Client: The target is the penicillinase repressor from Actinomycetes: MTATGVECCADRRVTVRVRGFGELEAVVMDRIWDRDGTTTVREIFDELAAEREIAYTTVMSTMDNLHTKGWLARERDGKAYRYWPALTREQHSAQLMREVFDAGGRSELVLSHFLEQISPEESAHLRAALQRLARRTRRK

The starting nanobody, numbered sequentially, is: EVQLVESGGGLVQPGRSLTLSCAASGFTVSSANMGWYRQAPGKQRELVAAILDVLTFYADSVKGRFTISRDNAKNSIYLQMNSLRPEDTALYYCAAFIIVEQKYYWGQGTQVTVSS

Modelled complex:
């Protein structure tokens, strides 16, 4: 029996967890989505290593897994890969929303509970947006 | 059937400009993430430019010289290539990642040759 992760609990990093990602995967994707351009494992590692104890090979395997899962595109640039997102942050979020609706529960009730949990301004904005979409799609 | 048809390639002198076009059918370009790639003889294919919704990405070698754009009404993307150099000589491909399918599609390519 091994006590693992206890020292990581002192980490004051915001618990930002994008659904469908492990903790490190979410951090890496946030860095990549915020960049202006393509990136390398080295560049992401240098940023993360300035903030935490992490191995280069851990960052490399994380980005390779993200590519295998279809979240990152990549191409060879000499001896290393350059990476960029396959989906925007918003496209990824929309896909997660679809998976939630597909996973079960009645979608009307799921949506209703979601709308009750957000601010009145956000709820009004979303209702108006949905109404506009419904008007446009009823034609075809 | 998804198809991508590139056009606009040709032989040009260094310093001149070309515009490549990619006409898409079988999907709407607004439902895909699109890009231009190139491959010179004996070299690996490389990214030139990509457009994901409103974000654009460029290879360092073309930044400031090339511009990718999308025209939803014509269901097409474009690559404006300015200040062309001999090292830009390559076969240029259009590629689409269709988001709902999570699948890449590739065109046949259009040749660009930059030579005196």

Consultant: All structures and binding effects discussed here are computed predictions, not measurements.

Client: What do Val100Arg and Tyr104Arg do in the binder's CDR3 loop?

Consultant: Predicted binding is far weaker. Val100 has no stable partner and Tyr104 only grazes the target's Ala73, yet the mutant cannot be placed reliably. Those sparse contacts don't explain the loss. The starting design remains the parent sequence.

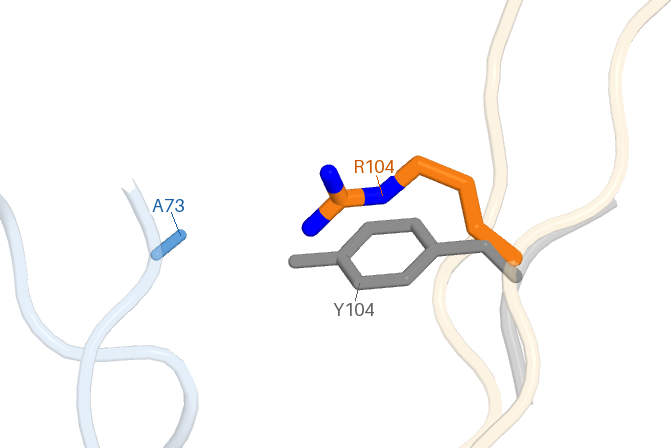
Tyr104Arg is overlaid on the parent's pose near target Ala73, with the old side chain gray, the new orange and the target blue. Each close-up shows one of several predicted models, with close polar atoms joined by dashes; the text goes by what most predictions agree on, which may be fewer bonds.

Client: What about Val100Arg with Phe57Tyr in CDR2?

Consultant: This mutant comes out ahead in the prediction. Tyr57 keeps phenylalanine's packing against the target's Gly37, Trp84 and Pro85 and also reaches Thr38, plausibly because the hydroxyl lengthens the side chain. Arg100 brushes target Arg98, while binder Leu52 leaves Pro85. Neither mutation can be credited alone, and both enter the parent sequence.

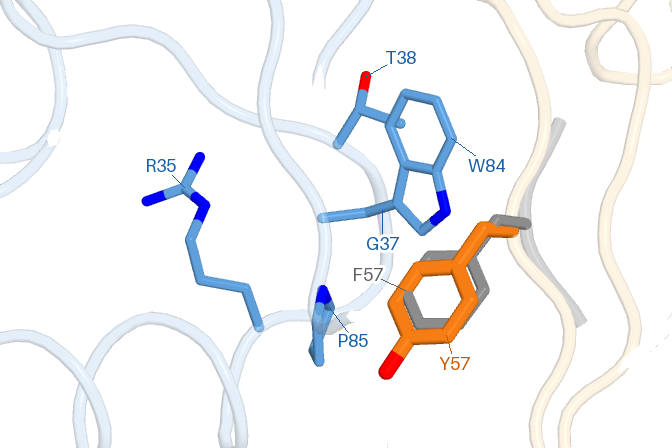
Phe57Tyr is shown with target Gly37, Thr38, Trp84 and Pro85.

Client: And Ala50Trp in CDR2, with Arg100Tyr?

Consultant: Predicted affinity falls sharply, and no dependable binding arrangement emerges. Ala50 sits just within reach of target Trp84, so a bulky replacement may crowd that surface. Replacing Arg100, near target Arg98, could also contribute.

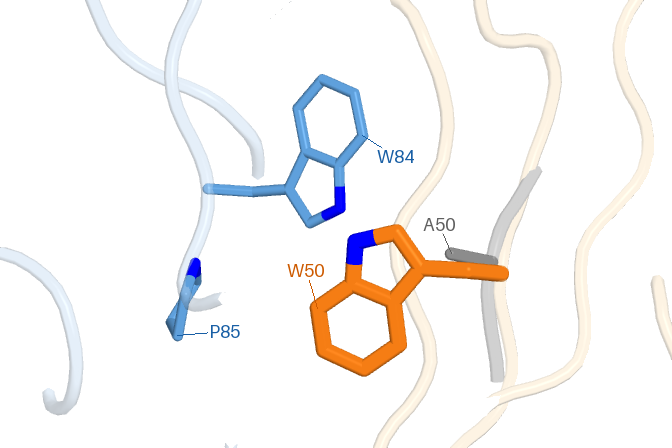
Ala50Trp is overlaid on the parent's pose beside target Trp84 and Pro85.

Client: How do Ile98Val and Tyr104Asp fare in CDR3?

Consultant: They make a much poorer predicted binder, with no trustworthy placement. Neither original residue touches the target consistently, so contacts offer no explanation. They may instead support the loop's shape.

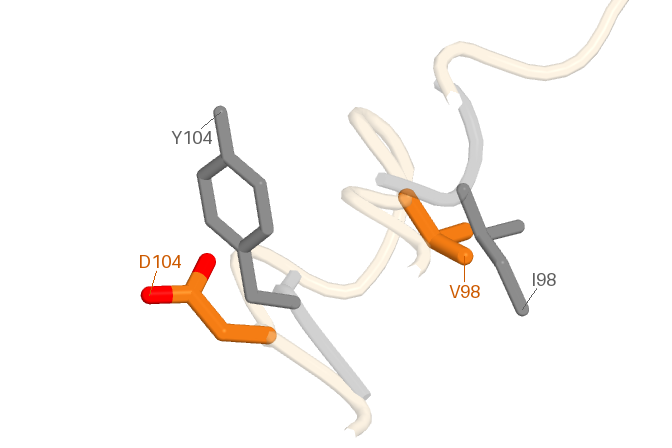
Ile98Val and Tyr104Asp are overlaid on the parent's pose.

Client: What happens with Leu55Lys alone, in CDR2?

Consultant: Predicted affinity rises. Leucine merely skims target Thr88, whereas lysine hydrogen-bonds to the backbone of target Trp33. Its long, amine-tipped side chain seems suited to reaching a backbone carbonyl. The binder's Asp53 also gains packing and a hydrogen bond with Thr88. Lys55 joins the parent sequence.

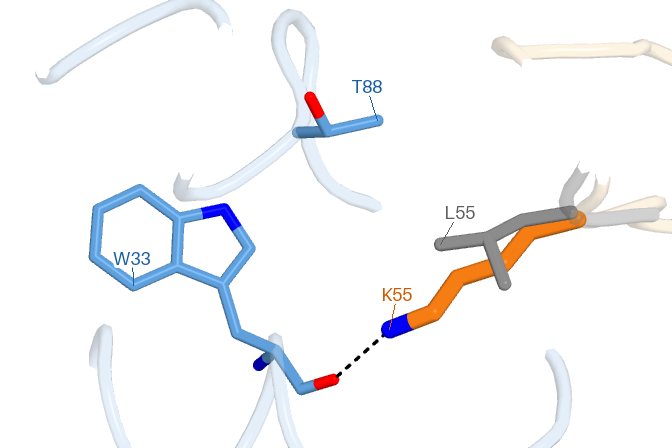
Leu55Lys is shown with target Trp33 and Thr88.

Client: And Tyr57Trp?

Consultant: It is far inferior by the score. Tryptophan keeps the target's Gly37 and Pro85 but trades Thr38 and Trp84 for Trp33, Arg35 and Asp36. Binder Leu47 also loses target Glu75, and binder Asp53 loses its hydrogen bond. The larger ring apparently cannot sit where tyrosine does, and its new contacts don't compensate.

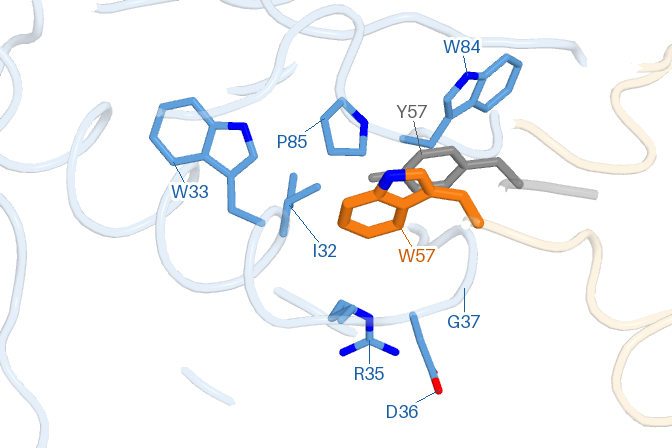
Tyr57Trp is shown with target Trp33, Arg35, Asp36, Gly37, Trp84 and Pro85.

Client: What about Leu52Ile and Tyr58His, both in CDR2?

Consultant: The pair comes out far behind in the prediction. Leu52 rests against target Leu87 and Thr88, while isoleucine keeps only Leu87. His58 grazes target Thr38 just as tyrosine does. Elsewhere in the binder, Tyr57 loses Thr38 and Asp53 loses its bond to Thr88, suggesting that one or both mutations shift the loop.

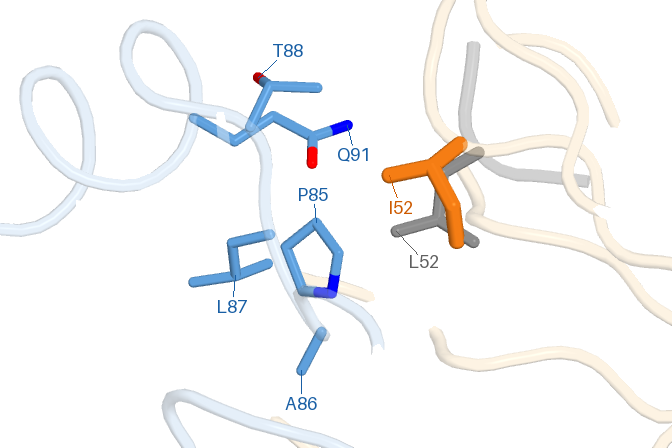
Leu52Ile is shown with target Pro85, Leu87 and Thr88.

Client: Suppose Asn33Leu in CDR1 is combined with Lys55Trp?

Consultant: Predicted binding is much weaker, and the mutant's position is uncertain. In the parent, Asn33 hydrogen-bonds to the target's Gln91 and Ala86 backbone, and Lys55 to its Trp33 backbone. Leucine's side chain cannot hydrogen-bond and tryptophan lacks lysine's flexible reach, so lost polar anchoring is a likely cause.

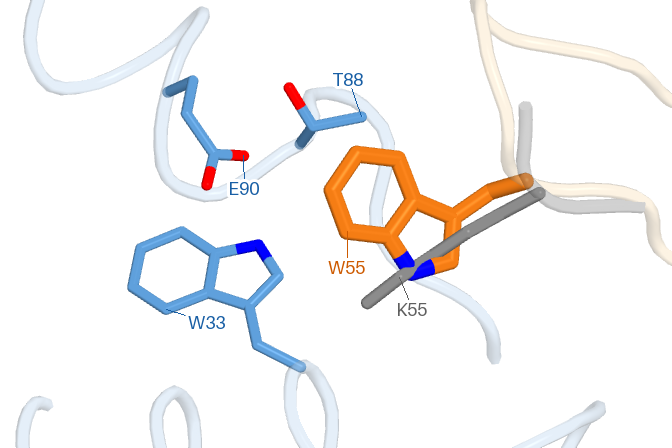
Lys55Trp is overlaid on the parent's pose near target Trp33, Thr88 and Glu90.

Client: What do Ile99Leu and Gln102Asn do in CDR3?

Consultant: Predicted affinity is about level. Leucine lies against target Leu87 and Gln91 as isoleucine does, and the shorter Asn102 gives up only a faint contact with target Gln95. Both conservative changes appear tolerated, but neither is carried forward.

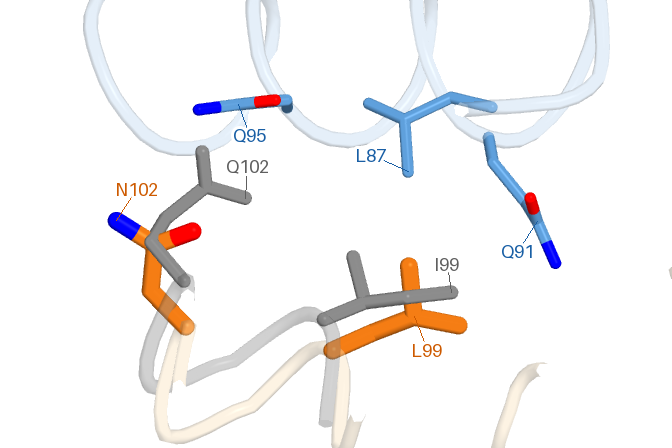
Ile99Leu and Gln102Asn are shown with target Leu87, Gln91 and Gln95.

Client: And Leu52Val, with Phe97Tyr in CDR3?

Consultant: This mutant roughly ties in the prediction, so the parent sequence stays. Both positions still meet target Leu87, although Val52 and binder Asp53 lose hold of target Thr88. Those Thr88 contacts therefore look dispensable, which casts some suspicion on Tyr58His in the earlier Leu52Ile mutant.

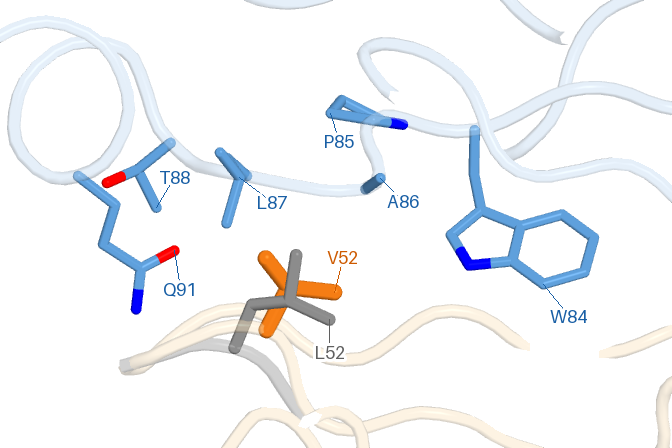
Leu52Val is shown with target Pro85, Leu87 and Thr88.

Client: How about Tyr57Val with Gln102Thr?

Consultant: It is a poorer predicted binder. Valine keeps target Gly37 and Trp84 but misses Thr38 and Pro85, probably being too short to span the patch. Thr102 loses the light contact with target Gln95. Binder Lys55 gains a hydrogen bond to the backbone of target Arg35, but binder Leu47 and Asp53 part from Glu75 and Thr88 respectively.

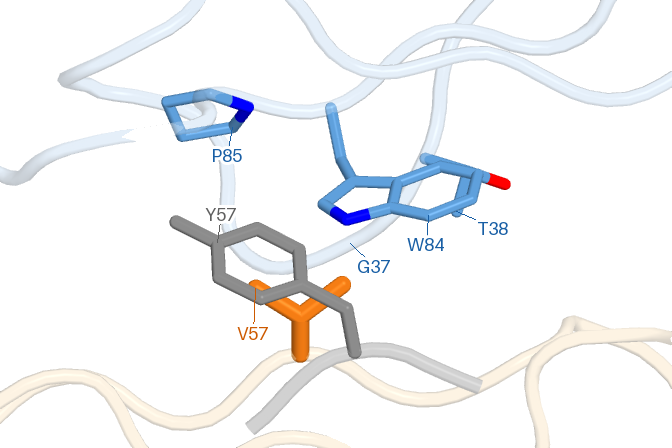
Tyr57Val is shown with target Gly37, Thr38, Trp84 and Pro85.

Client: What follows from Asp53Ala and Tyr58Asn in CDR2?

Consultant: Predicted affinity falls steeply, leaving no credible bound arrangement. Alanine cannot make aspartate's hydrogen bond to target Thr88, but another mutant loses that bond harmlessly. Tyr58 hardly meets target Thr38, yet both mutants replacing it fare badly. Either residue may help shape the loop.

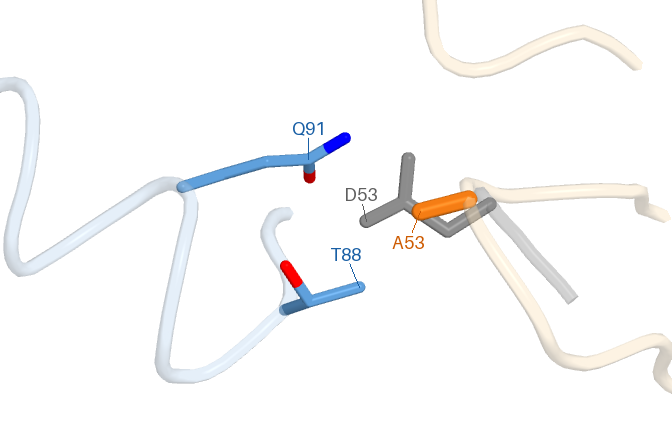
Asp53Ala is overlaid on the parent's pose near target Thr88 and Gln91.

Client: And Asn33Ser with Arg100Asp?

Consultant: That mutant is greatly inferior by the score. Serine keeps the bond to the target's Ala86 backbone but loses Gln91, presumably for lack of reach. Asp100 forms a salt bridge with target Arg98, and binder Leu52 regains Pro85. Meanwhile, binder Asp60 loses its salt bridge with target Arg82, and Asp53 leaves Thr88. An attractive new charge pair doesn't guarantee a net gain.

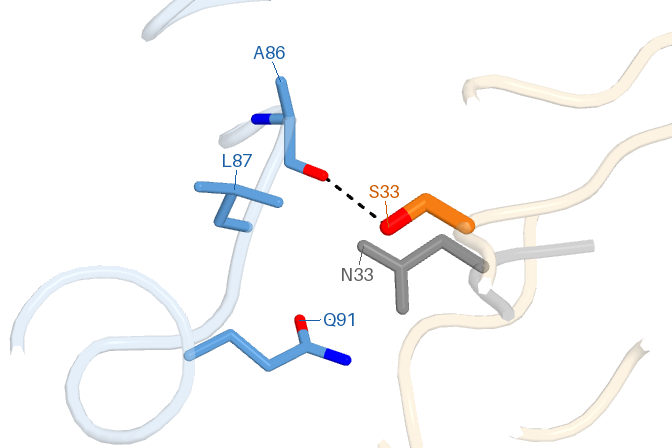
Asn33Ser is shown with target Ala86, Leu87 and Gln91.

Client: What about Tyr57Ser with Arg100Gln?

Consultant: It comes out far behind in the prediction and cannot be positioned with confidence. Serine removes the ring covering the target's Gly37, Thr38, Trp84 and Pro85. That probably matters more than Arg100's marginal contact with target Arg98, though the effects aren't separated.

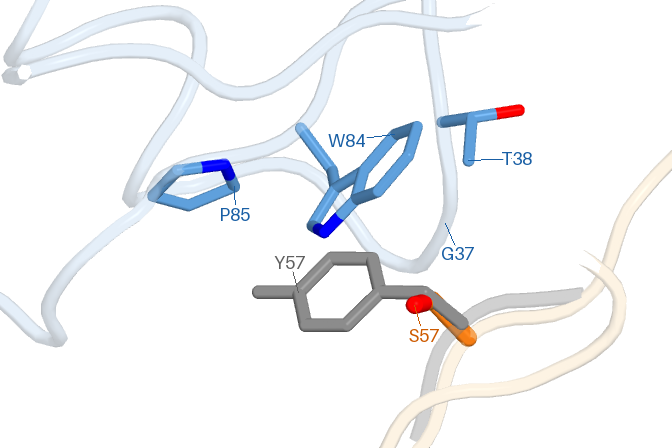
Tyr57Ser is overlaid on the parent's pose with target Gly37, Thr38, Trp84 and Pro85.

Client: How do Phe97Leu and Ile99Leu fare together?

Consultant: Predicted binding is stronger, and both enter the parent sequence. Position 97 moves from target Leu87 to Ala86, while position 99 leaves Leu87 and keeps target Gln91. Binder Leu52 regains Pro85, and the backbone of binder Arg100 hydrogen-bonds to target Arg98, although Asp53 releases Thr88. The leucines may let CDR3 settle more comfortably. Ile99Leu looks neutral in its earlier pairing, hinting at a role for Phe97Leu without isolating it.

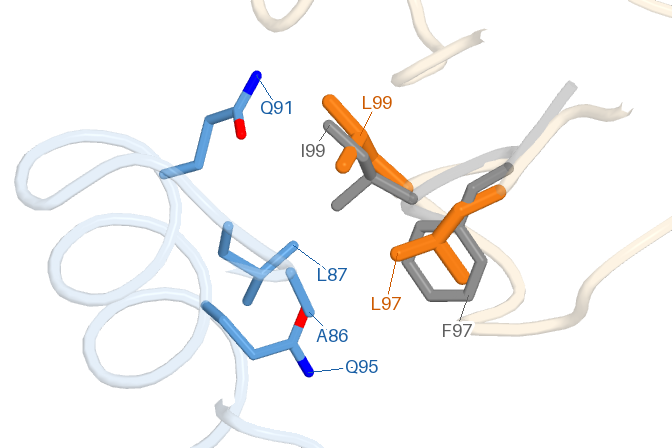
Phe97Leu and Ile99Leu are shown with target Ala86, Leu87, Gln91 and Gln95.

Client: Which design is best overall?

Consultant: The one carrying Leu55Lys, Phe57Tyr, Phe97Leu, Ile99Leu and Val100Arg. It is a far better predicted binder than the start, with an interface modelled at moderate confidence. Its sequence is: EVQLVESGGGLVQPGRSLTLSCAASGFTVSSANMGWYRQAPGKQRELVAAILDVKTYYADSVKGRFTISRDNAKNSIYLQMNSLRPEDTALYYCAALILREQKYYWGQGTQVTVSS

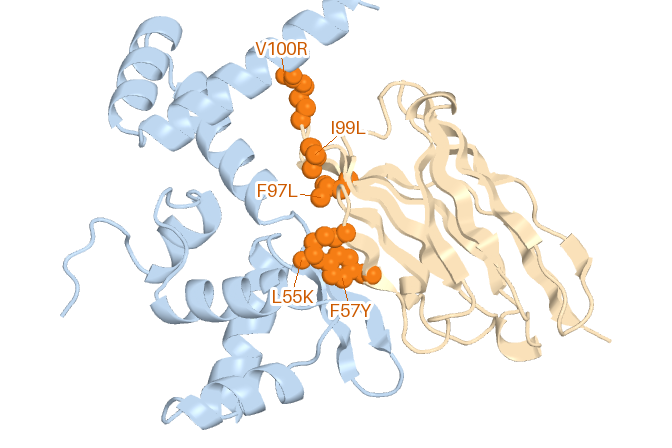
The final complex shows the target in pale blue and the binder in pale orange, with side chains that differ from the start as orange spheres.

Client: So what does this target want from a binder?

Consultant: The predictions favor close packing along the target's Trp84 to Gln91, supported by hydrogen bonds to its backbone. On the binder, that means tyrosine at 57 spanning the patch around Trp84, lysine at 55 reaching the Trp33 backbone, and asparagine at 33 linking Ala86 and Gln91. Aliphatic side chains suit 52, 97 and 99, all leucines in the best design.

The binder's framework contributes contacts too, though no mutant tests them. Tyr37 and Leu47 lie against target Glu75 and Trp84, while Arg45 and Asp60 form salt bridges with target Glu75 and Arg82 respectively.

The predictions disfavor tryptophan at binder position 57. With less certainty, because the mutations come in pairs, they also argue against small residues at 57, bulk at 50 or 55, charge at 104, and replacing Asn33 or Tyr58.